# Shaping a minibinder for phosphopantetheine adenylyltransferase

A tyrosine stands out on one helix of the target, an actinomycete phosphopantetheine adenylyltransferase, with methionines nearby and charged residues around it. A 93-residue helical minibinder is designed against this surface. Nothing here has been made or tested: structures and binding outcomes alike are computed.

Target sequence: MLRAVCPGSFDPLHHGHVEVIARAANLFDEVVVAVSVNPAKTYRFSMEERIEMVESTFSSLAGVVVRPMGVGLLAEFCREAGANAIVKGLRNGTDLEYEQPMATMNHHLTGIETVFLSADPRYTHLSSSLIKEVHGLGGDVSEFVPTAVMQRFAG

Starting binder: LRREFEELRRFIRRSIREVERLLERGEGSPDELERRIEVQQRYQEMLIGLRGKADPSEEELLREISALFRELERAIEELEREIERRRRRRRRR

Structure prediction before any mutation:
């Protein structure tokens, strides 16, 4: 069995995240979406809300499971999950500059590999922070996020 | 874990120099700033996780790395203030 881990805060999940996770699910038998939980950070959505948004979004796609990931080593989380790789999307060369040292570190810690997927150009401008800012100013973000996220903004 | 800590130290020092260069040139964008903040937070979380795994011979290096992260955080905060000043000037014009 080939298993990938896709880590992130997903606060909120957006179409850029969805696209990468879906492509990982085409390459691996199982994808573990690791939702970051750090008590020292302020999130817009609770841990439960973020997990529910991911679960709802992928409910019809077999082989996607969602797990909370506490503060600690991503490489150890991946080893405990029996993962073969970490999968991350790259929007541009700047992303690679930031991600490569982390990938090298994780590989040194446990031997876990990191696989990078070129992000879909339609979504390279998206970030969870920008989406929250636009929504907070009264803007319509419905085209950037899955329905489960819009439902949580409304409730 | 000494090799991993040395790689972190090298990365942080490079990151500090890059932010200082942006400040000197009056460059930097809100999107780049956001990415640097996210990366800083992820490395801080990694350091917390490593704290329980470092042996006593590595504690001084871990403290040095932690101090460098605080220096980088201060540099990023200064870049944020400079970007906001530039945006305020442009809006007033």
């Amino acid at each position: 069995m080939l298993r990938a881990v896709c880590p992130g805060s997903f606060d909120p999940l957006h179409h850029g995240h969805v696209e990468v996770i879906a492509r990982a699910a085409n390459l691996f038998d199982e994808v573990v979406v690791a939702v970051s939980v750090n008590p020292a950070k302020t999130y817009r959505f609770s841990m439960e809300e973020r997990i529910e948004m991911v679960e709802s979004t992928f409910s019809s796609l077999a082989g996607v499971v969602v797990r909370p990931m506490g503060v600690g080593l991503l490489a150890e989380f991946c080893r405990e999950a029996g993962a073969n790789a970490i999968v991350k999307g790259l929007r541009n060369g700047t992303d690679l500059e930031y991600e490569q040292p982390m990938a090298t570190m994780n590989h040194h810690l446990t031997g876990i590999e990191t696989v990078f997927l070129s992000a879909d150009p339609r979504y390279t401008h998206l970030s969870s922070s920008l989406i929250k800012e636009v929504h907070g100013l009264g803007g319509d973000v419905s085209e950037f996020v899955p329905t489960a996220v819009m439902q949580r903004f409304a409730g | 874990l000494r090799r991993e800590f040395e790689e972190l130290r090298r990365f942080i020092r490079r990151s500090i120099r890059e932010v200082e260069r942006l400040l000197e040139r009056g460059e930097g964008s809100p999107d780049e700033l956001e990415r640097r903040i996210e990366v800083q937070q992820r490395y801080q979380e990694m350091l917390i996780g490593l704290r329980g795994k470092a042996d006593p011979s590595e504690e001084e290096l871990l403290r040095e790395i932690s101090a460098l992260f605080r220096e980088l955080e201060r540099a990023i905060e200064e870049l944020e203030r400079e970007i906001e000043r530039r945006r305020r000037r442009r809006r007033r014009r």

Every substitution is in the binder, and each variant is built on and compared with the best design so far.

## Variant 1

Isoleucine in place of Glu7, alanine in place of Leu8, arginine in place of Glu34 and glutamine in place of Arg36: good idea or bad?

Bad; predicted binding drops. Arg34 pairs with target Glu133 but gives up hydrogen bonds to target Ser127 and Ser129, while Gln36 lets go of target Tyr98. These losses may outweigh Ile7's new contact with target Met105 and His108.

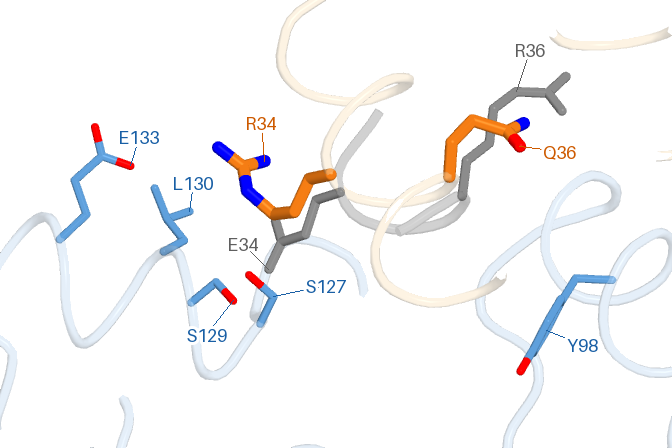
Arginine in place of Glu34 and glutamine in place of Arg36 near target Tyr98, Ser129 and Glu133, with old side chains gray, new ones orange and target residues blue. Only one of the repeated predictions is pictured each time, with dashes for its possible hydrogen bonds; some don't hold up in repeat predictions, and the text doesn't count them.

## Variant 2

Could you tell me whether glutamine in place of Glu4 and aspartate in place of Glu38 improve affinity?

Yes, predicted affinity improves. Gln4 stays against target Met105 and His108, though it leaves Leu109, and position 38 has no lasting contact either way. Shedding a charge beside a largely nonpolar patch may help. Both substitutions carry forward.

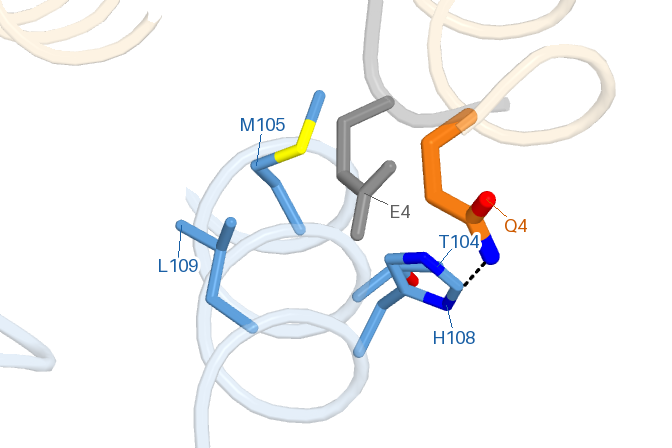
Glutamine in place of Glu4, with target Met105, His108 and Leu109.

## Variant 3

Claim: isoleucine in place of Pro30, alanine in place of Val39 and glutamine in place of Glu80 make a better binder. Agree or disagree?

Agree, it is predicted to bind better. Ala39 still meets target Tyr98, while Ile30 and Gln80 make no lasting contact. Binder Leu8 settles against target Met105, and binder Phe11 against target Thr104. The smaller alanine may let the helices seat differently, though its effect is not isolated. All three are kept.

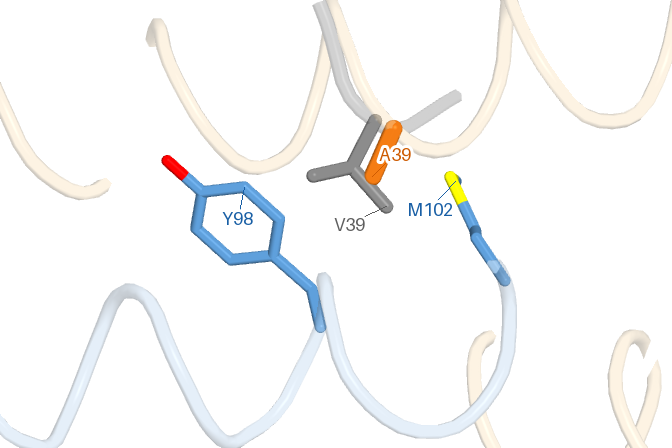
Alanine in place of Val39, with target Tyr98 and Met102.

## Variant 4

Is it a good idea to put arginine in place of Gln4, leucine in place of Glu7, tyrosine in place of Phe11 and isoleucine in place of Leu50?

No, modelled binding falls. Arg4 gains a salt bridge to target Glu76, Leu7 meets target His108, and Ile50 loses only faint contacts. Tyr11 keeps phenylalanine's target neighbours, Pro101, Thr104 and Met105, where a hydroxyl may be costly to bury. The contacts alone do not explain the drop.

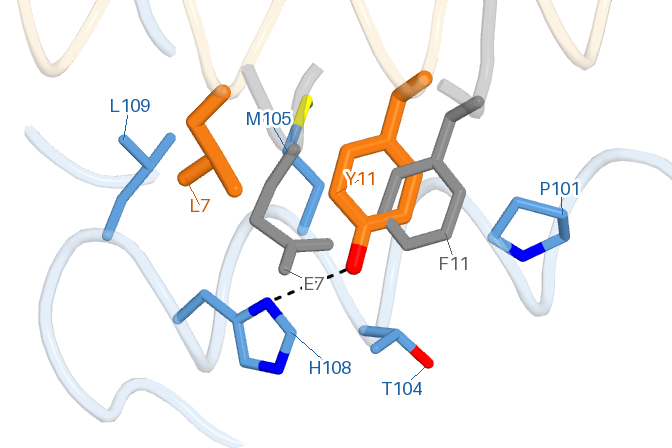
Tyrosine in place of Phe11 and leucine in place of Glu7, with target Pro101, Met105 and His108.

## Variant 5

Do valine in place of Gln4, isoleucine in place of Arg42 and asparagine in place of Ile48 improve affinity?

No, predicted affinity drops sharply. The binder shifts, and Val4 moves from target Leu109 to Met105 and His108. Ile42 still touches target Met102 but cannot reproduce arginine's salt bridge to target Glu99, and polar Asn48 leaves target Val71. Either loss could matter.

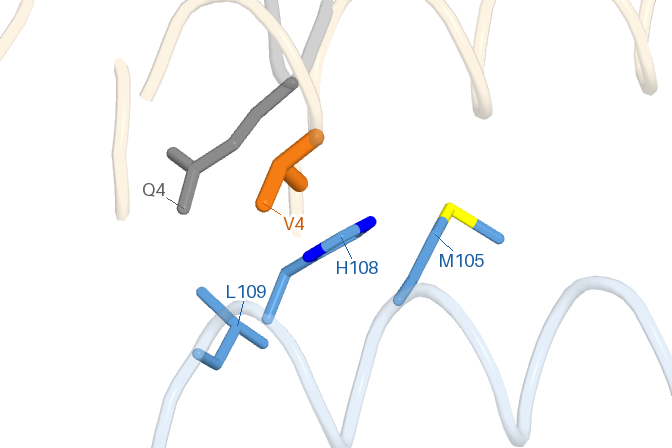
Valine in place of Gln4 near target Met105, His108 and Leu109, with the old binder overlaid on the new pose.

## Variant 6

Claim: proline in place of Glu34, glutamate in place of Gln41, methionine in place of Ile48 and tyrosine in place of Lys53 strengthen binding. Agree?

Disagree; it is predicted to bind far worse. Pro34 loses the hydrogen bond to target Ser129 and may strain its helix. Met48 leaves target Val71, and Tyr53 reduces a salt bridge with target Glu76 to a hydrogen bond. A new bridge from Glu41 to target Lys41 apparently cannot compensate.

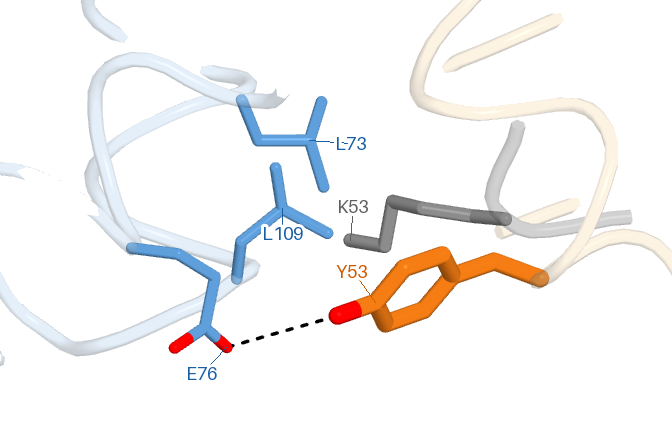
Tyrosine in place of Lys53 near target Leu73 and Glu76, with the old binder overlaid on the new pose.

## Variant 7

Phenylalanine in place of Gln41 and glutamine in place of Glu45: good idea or bad?

Bad; computed binding plunges. Phe41 moves from target Lys41 to Asn38, Pro39 and Val71. Gln45 trades a hydrogen bond with target Asn38 for one to the backbone of target Gly72. The binder repositions, and its Phe11 loses target Thr104 and Met105, suggesting that changes at these loops disturb distant packing.

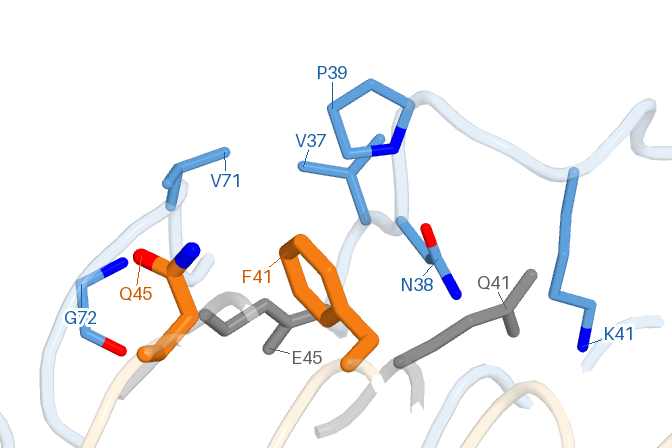
Glutamine in place of Glu45 and phenylalanine in place of Gln41, with target Asn38, Val71 and Gly72.

## Variant 8

Would aspartate in place of Glu6, phenylalanine in place of Met46 and arginine in place of Lys53 raise affinity?

No, predicted affinity declines. Asp6 stays off the interface, and Arg53 keeps the bridge to target Glu76 while adding contacts. Phe46 extends methionine's reach from target Leu73 and Met105 to Met102 and Leu109. However, the pose shifts and binder Phe11 loses target Thr104 and Met105, so the rigid ring may act as a wedge.

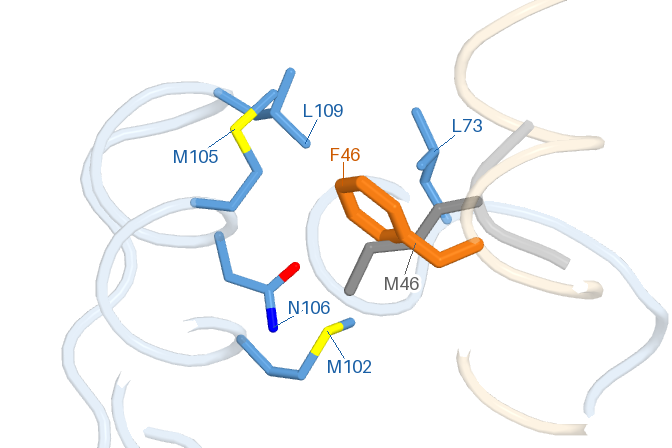
Phenylalanine in place of Met46, with target Leu73, Met102, Met105 and Leu109.

## Variant 9

Claim: glutamine in place of Arg35 and phenylalanine in place of Met46 give a better binder. Agree or disagree?

Disagree; modelled binding is weaker. Gln35 hydrogen-bonds to target Arg91 but surrenders the salt bridge to target Asp95 and the contact with target Tyr98. Phe46 again comes with a shifted pose and the same losses at binder Phe11, which supports the wedge idea.

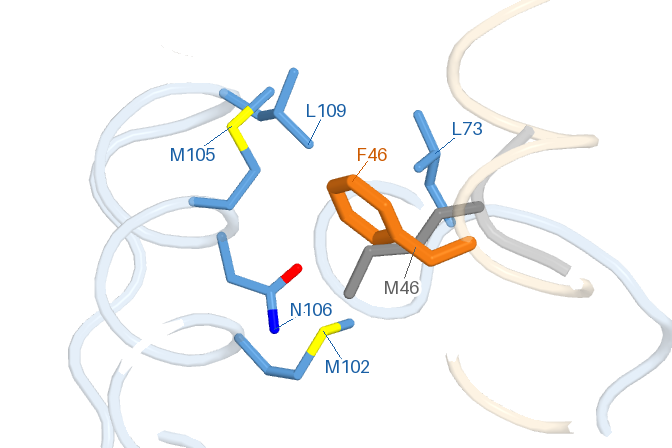
Phenylalanine in place of Met46, among target Leu73, Met102, Met105 and Leu109.

## Variant 10

How about glutamine in place of Glu32, tyrosine in place of Arg42 and aspartate in place of Gly49?

A bad idea, as predicted binding drops. Gln32 stays against target Thr94, and Asp49 brings a charge up to nonpolar target Leu73. As the binder shifts, Tyr42 hydrogen-bonds to target Asn106 and the backbone of target Leu74 and Ala75. These gains may not repay the lost bridge to target Glu99.

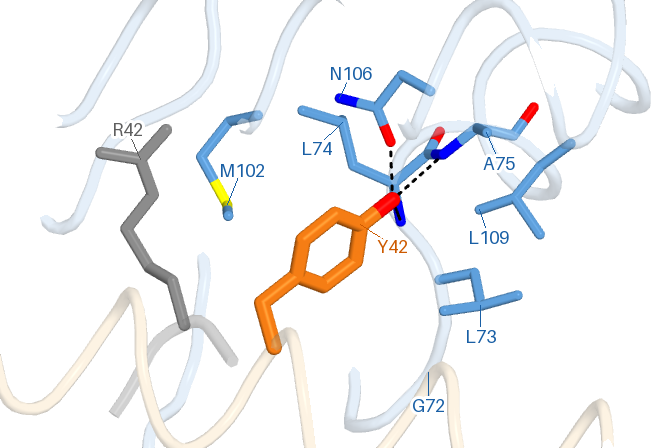
Tyrosine in place of Arg42, with target Leu74, Ala75, Met102 and Asn106.

## Variant 11

Can you tell me whether aspartate in place of Glu7, tyrosine in place of Phe11 and leucine in place of Ala39 improve affinity?

No, computed affinity falls. Asp7 gains a hydrogen bond to target His108, but Tyr11 loses target Thr104, and bulkier Leu39 moves from target Tyr98 to Met102. Both variants carrying Tyr11 fare worse, which casts suspicion on the hydroxyl without isolating it.

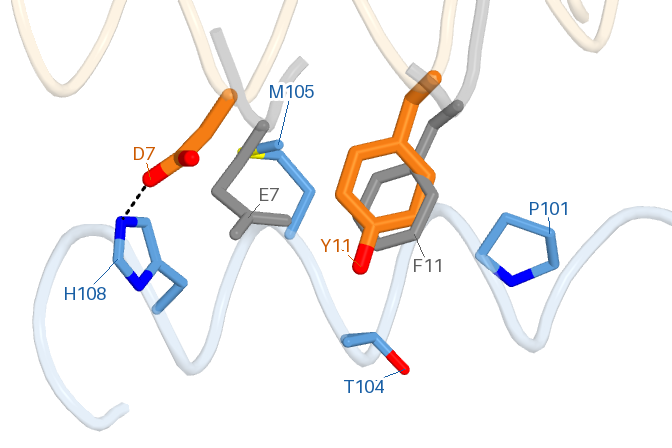
Tyrosine in place of Phe11 and aspartate in place of Glu7, with target Pro101, Thr104, Met105 and His108.

## Variant 12

Claim: leucine in place of Glu7, glutamate in place of Asp31, valine in place of Ile83 and leucine in place of Arg90 improve the binder. Agree?

Agree, predicted binding is stronger. Leu7 lies against target Met105 and His108, which glutamate only grazed. Glu31 preserves a bridge to target Arg91, Val83 is off the interface, and Leu90 drops a bridge to target Glu133. Nonpolar packing at position 7 plausibly helps, although variants 1 and 4 show it is no guarantee. All four carry forward.

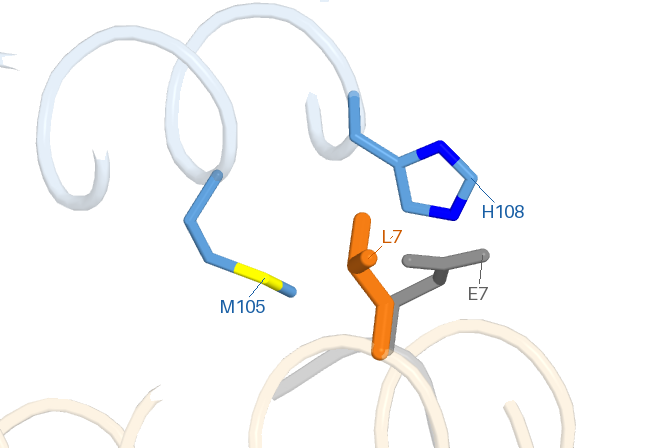
Leucine in place of Glu7, with target Met105 and His108.

## Variant 13

Lysine in place of Arg36, methionine in place of Ile48 and isoleucine in place of Leu50: good idea or bad?

Bad; predicted binding drops steeply. Lys36 keeps target Tyr98, Met48 keeps target Val71, and Ile50 loses only glancing contacts. Binder Glu34 does lose its hydrogen bond to target Ser129, but the contacts hardly explain so large a fall.

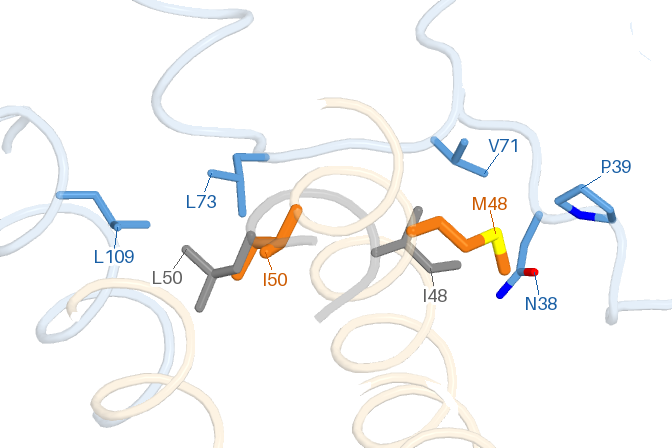
Methionine in place of Ile48 and isoleucine in place of Leu50, with target Val71, Leu73 and Leu109.

## Variant 14

Do glutamate in place of Arg42 and phenylalanine in place of Met46 improve affinity?

No, modelled affinity is much lower. Glu42 pairs with target Lys88, which arginine would repel, but now faces the like charge of target Glu99 and leaves Met102. Pairing with Glu99 seems to matter more. Phe46 again broadens its contacts while binder Phe11 loses target Thr104.

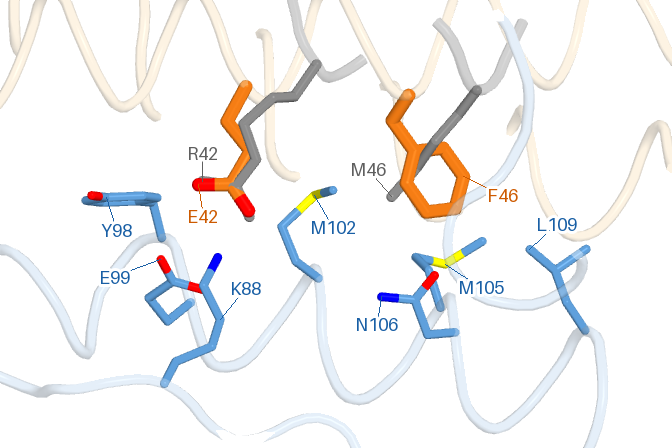
Phenylalanine in place of Met46 and glutamate in place of Arg42, with target Lys88, Glu99, Met102 and Met105.

## Variant 15

Claim: glutamine in place of Arg35, glutamate in place of Arg42 and glutamine in place of Glu45 make a better binder. Agree or disagree?

Disagree; it is expected to bind far worse. Gln35 holds target Asp95 by just a hydrogen bond, Glu42 lacks the bridge to target Glu99, and Gln45 releases target Asn38. Removing both arginines probably leaves the acidic patch poorly matched.

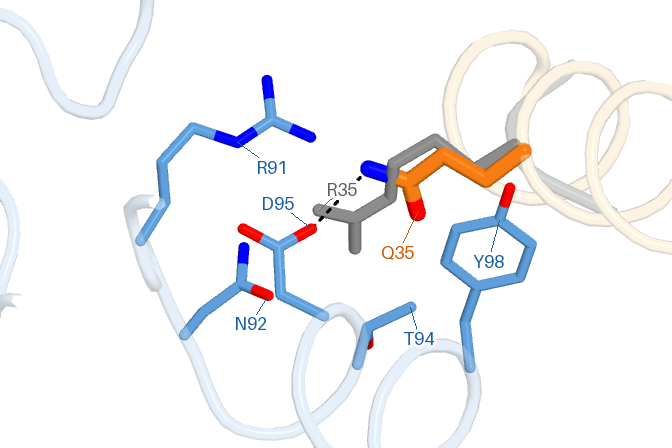
Glutamine in place of Arg35, with target Arg91, Asp95 and Tyr98.

## Variant 16

Good idea or bad: glutamate in place of Gln4, serine in place of Gly26, glutamate in place of Gln41 and glycine in place of Arg42?

Bad; predicted binding falls a long way. Glu4 and Glu41 keep their neighbours, and Ser26 sits in a loop off the interface. Gly42 loses the bridge to target Glu99, only brushes target Tyr98 and Met102, and may loosen its helix, making it the likeliest cause.

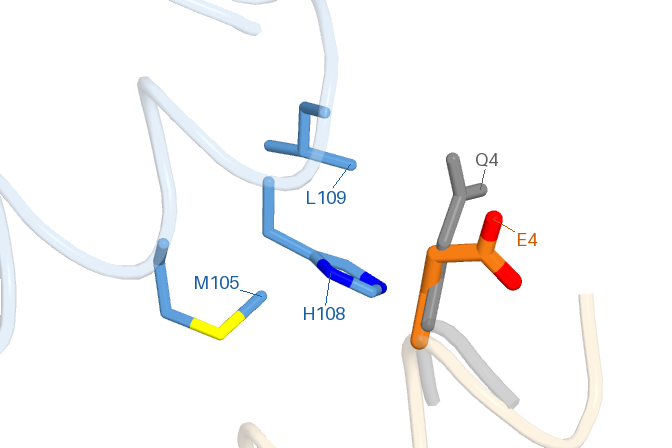
Glutamate in place of Gln4, with target Met105, His108 and Leu109.

## What this target wants

The best design overall is variant 12, which includes the substitutions of variants 2 and 3 and is predicted to bind far better than the start.

Final binder: LRRQFELLRRFIRRSIREVERLLERGEGSIEELERRIDAQQRYQEMLIGLRGKADPSEEELLREISALFRELERAIEELQREVERRRRRLRRR

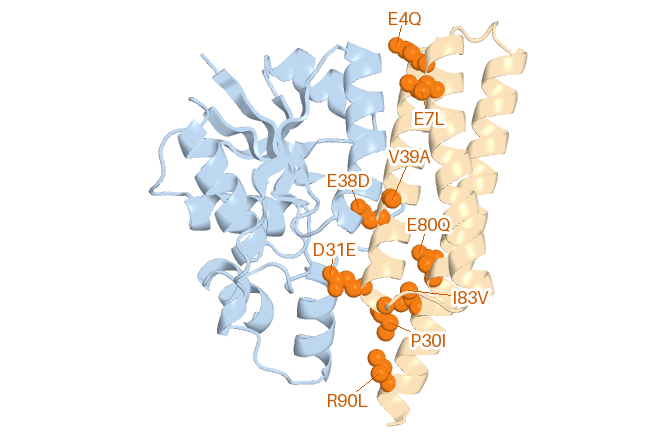
The final complex, with the target pale blue, the binder pale orange and side chains that differ from the start as orange spheres.

Since substitutions always come in groups, advice on single positions is inference. Along the target's helical stretch from Pro101 to Leu109, the predictions favor uncharged, mostly nonpolar binder side chains: Gln4, Leu7, Leu8, Phe11, Tyr43 and flexible Met46, with small Ala39 nearby.

They also favor long, positive side chains at binder positions 35 and 42, pairing with target Asp95 and Glu99. Every replacement of Arg42 accompanies weaker predicted binding. At the edges, they favor binder Glu31 against target Arg91, Glu34 against Ser129, Arg36 against Tyr98, Gln41 against Lys41, Glu45 against Asn38 and Ile48 against Val71.

The predictions disfavor variants that remove the arginines at 35 or 42, add a hydroxyl at 11, put a ring at 46 or alter positions 41, 45 or 48. Extra contacts at one residue seem to be worth little when they unseat the rest of the interface.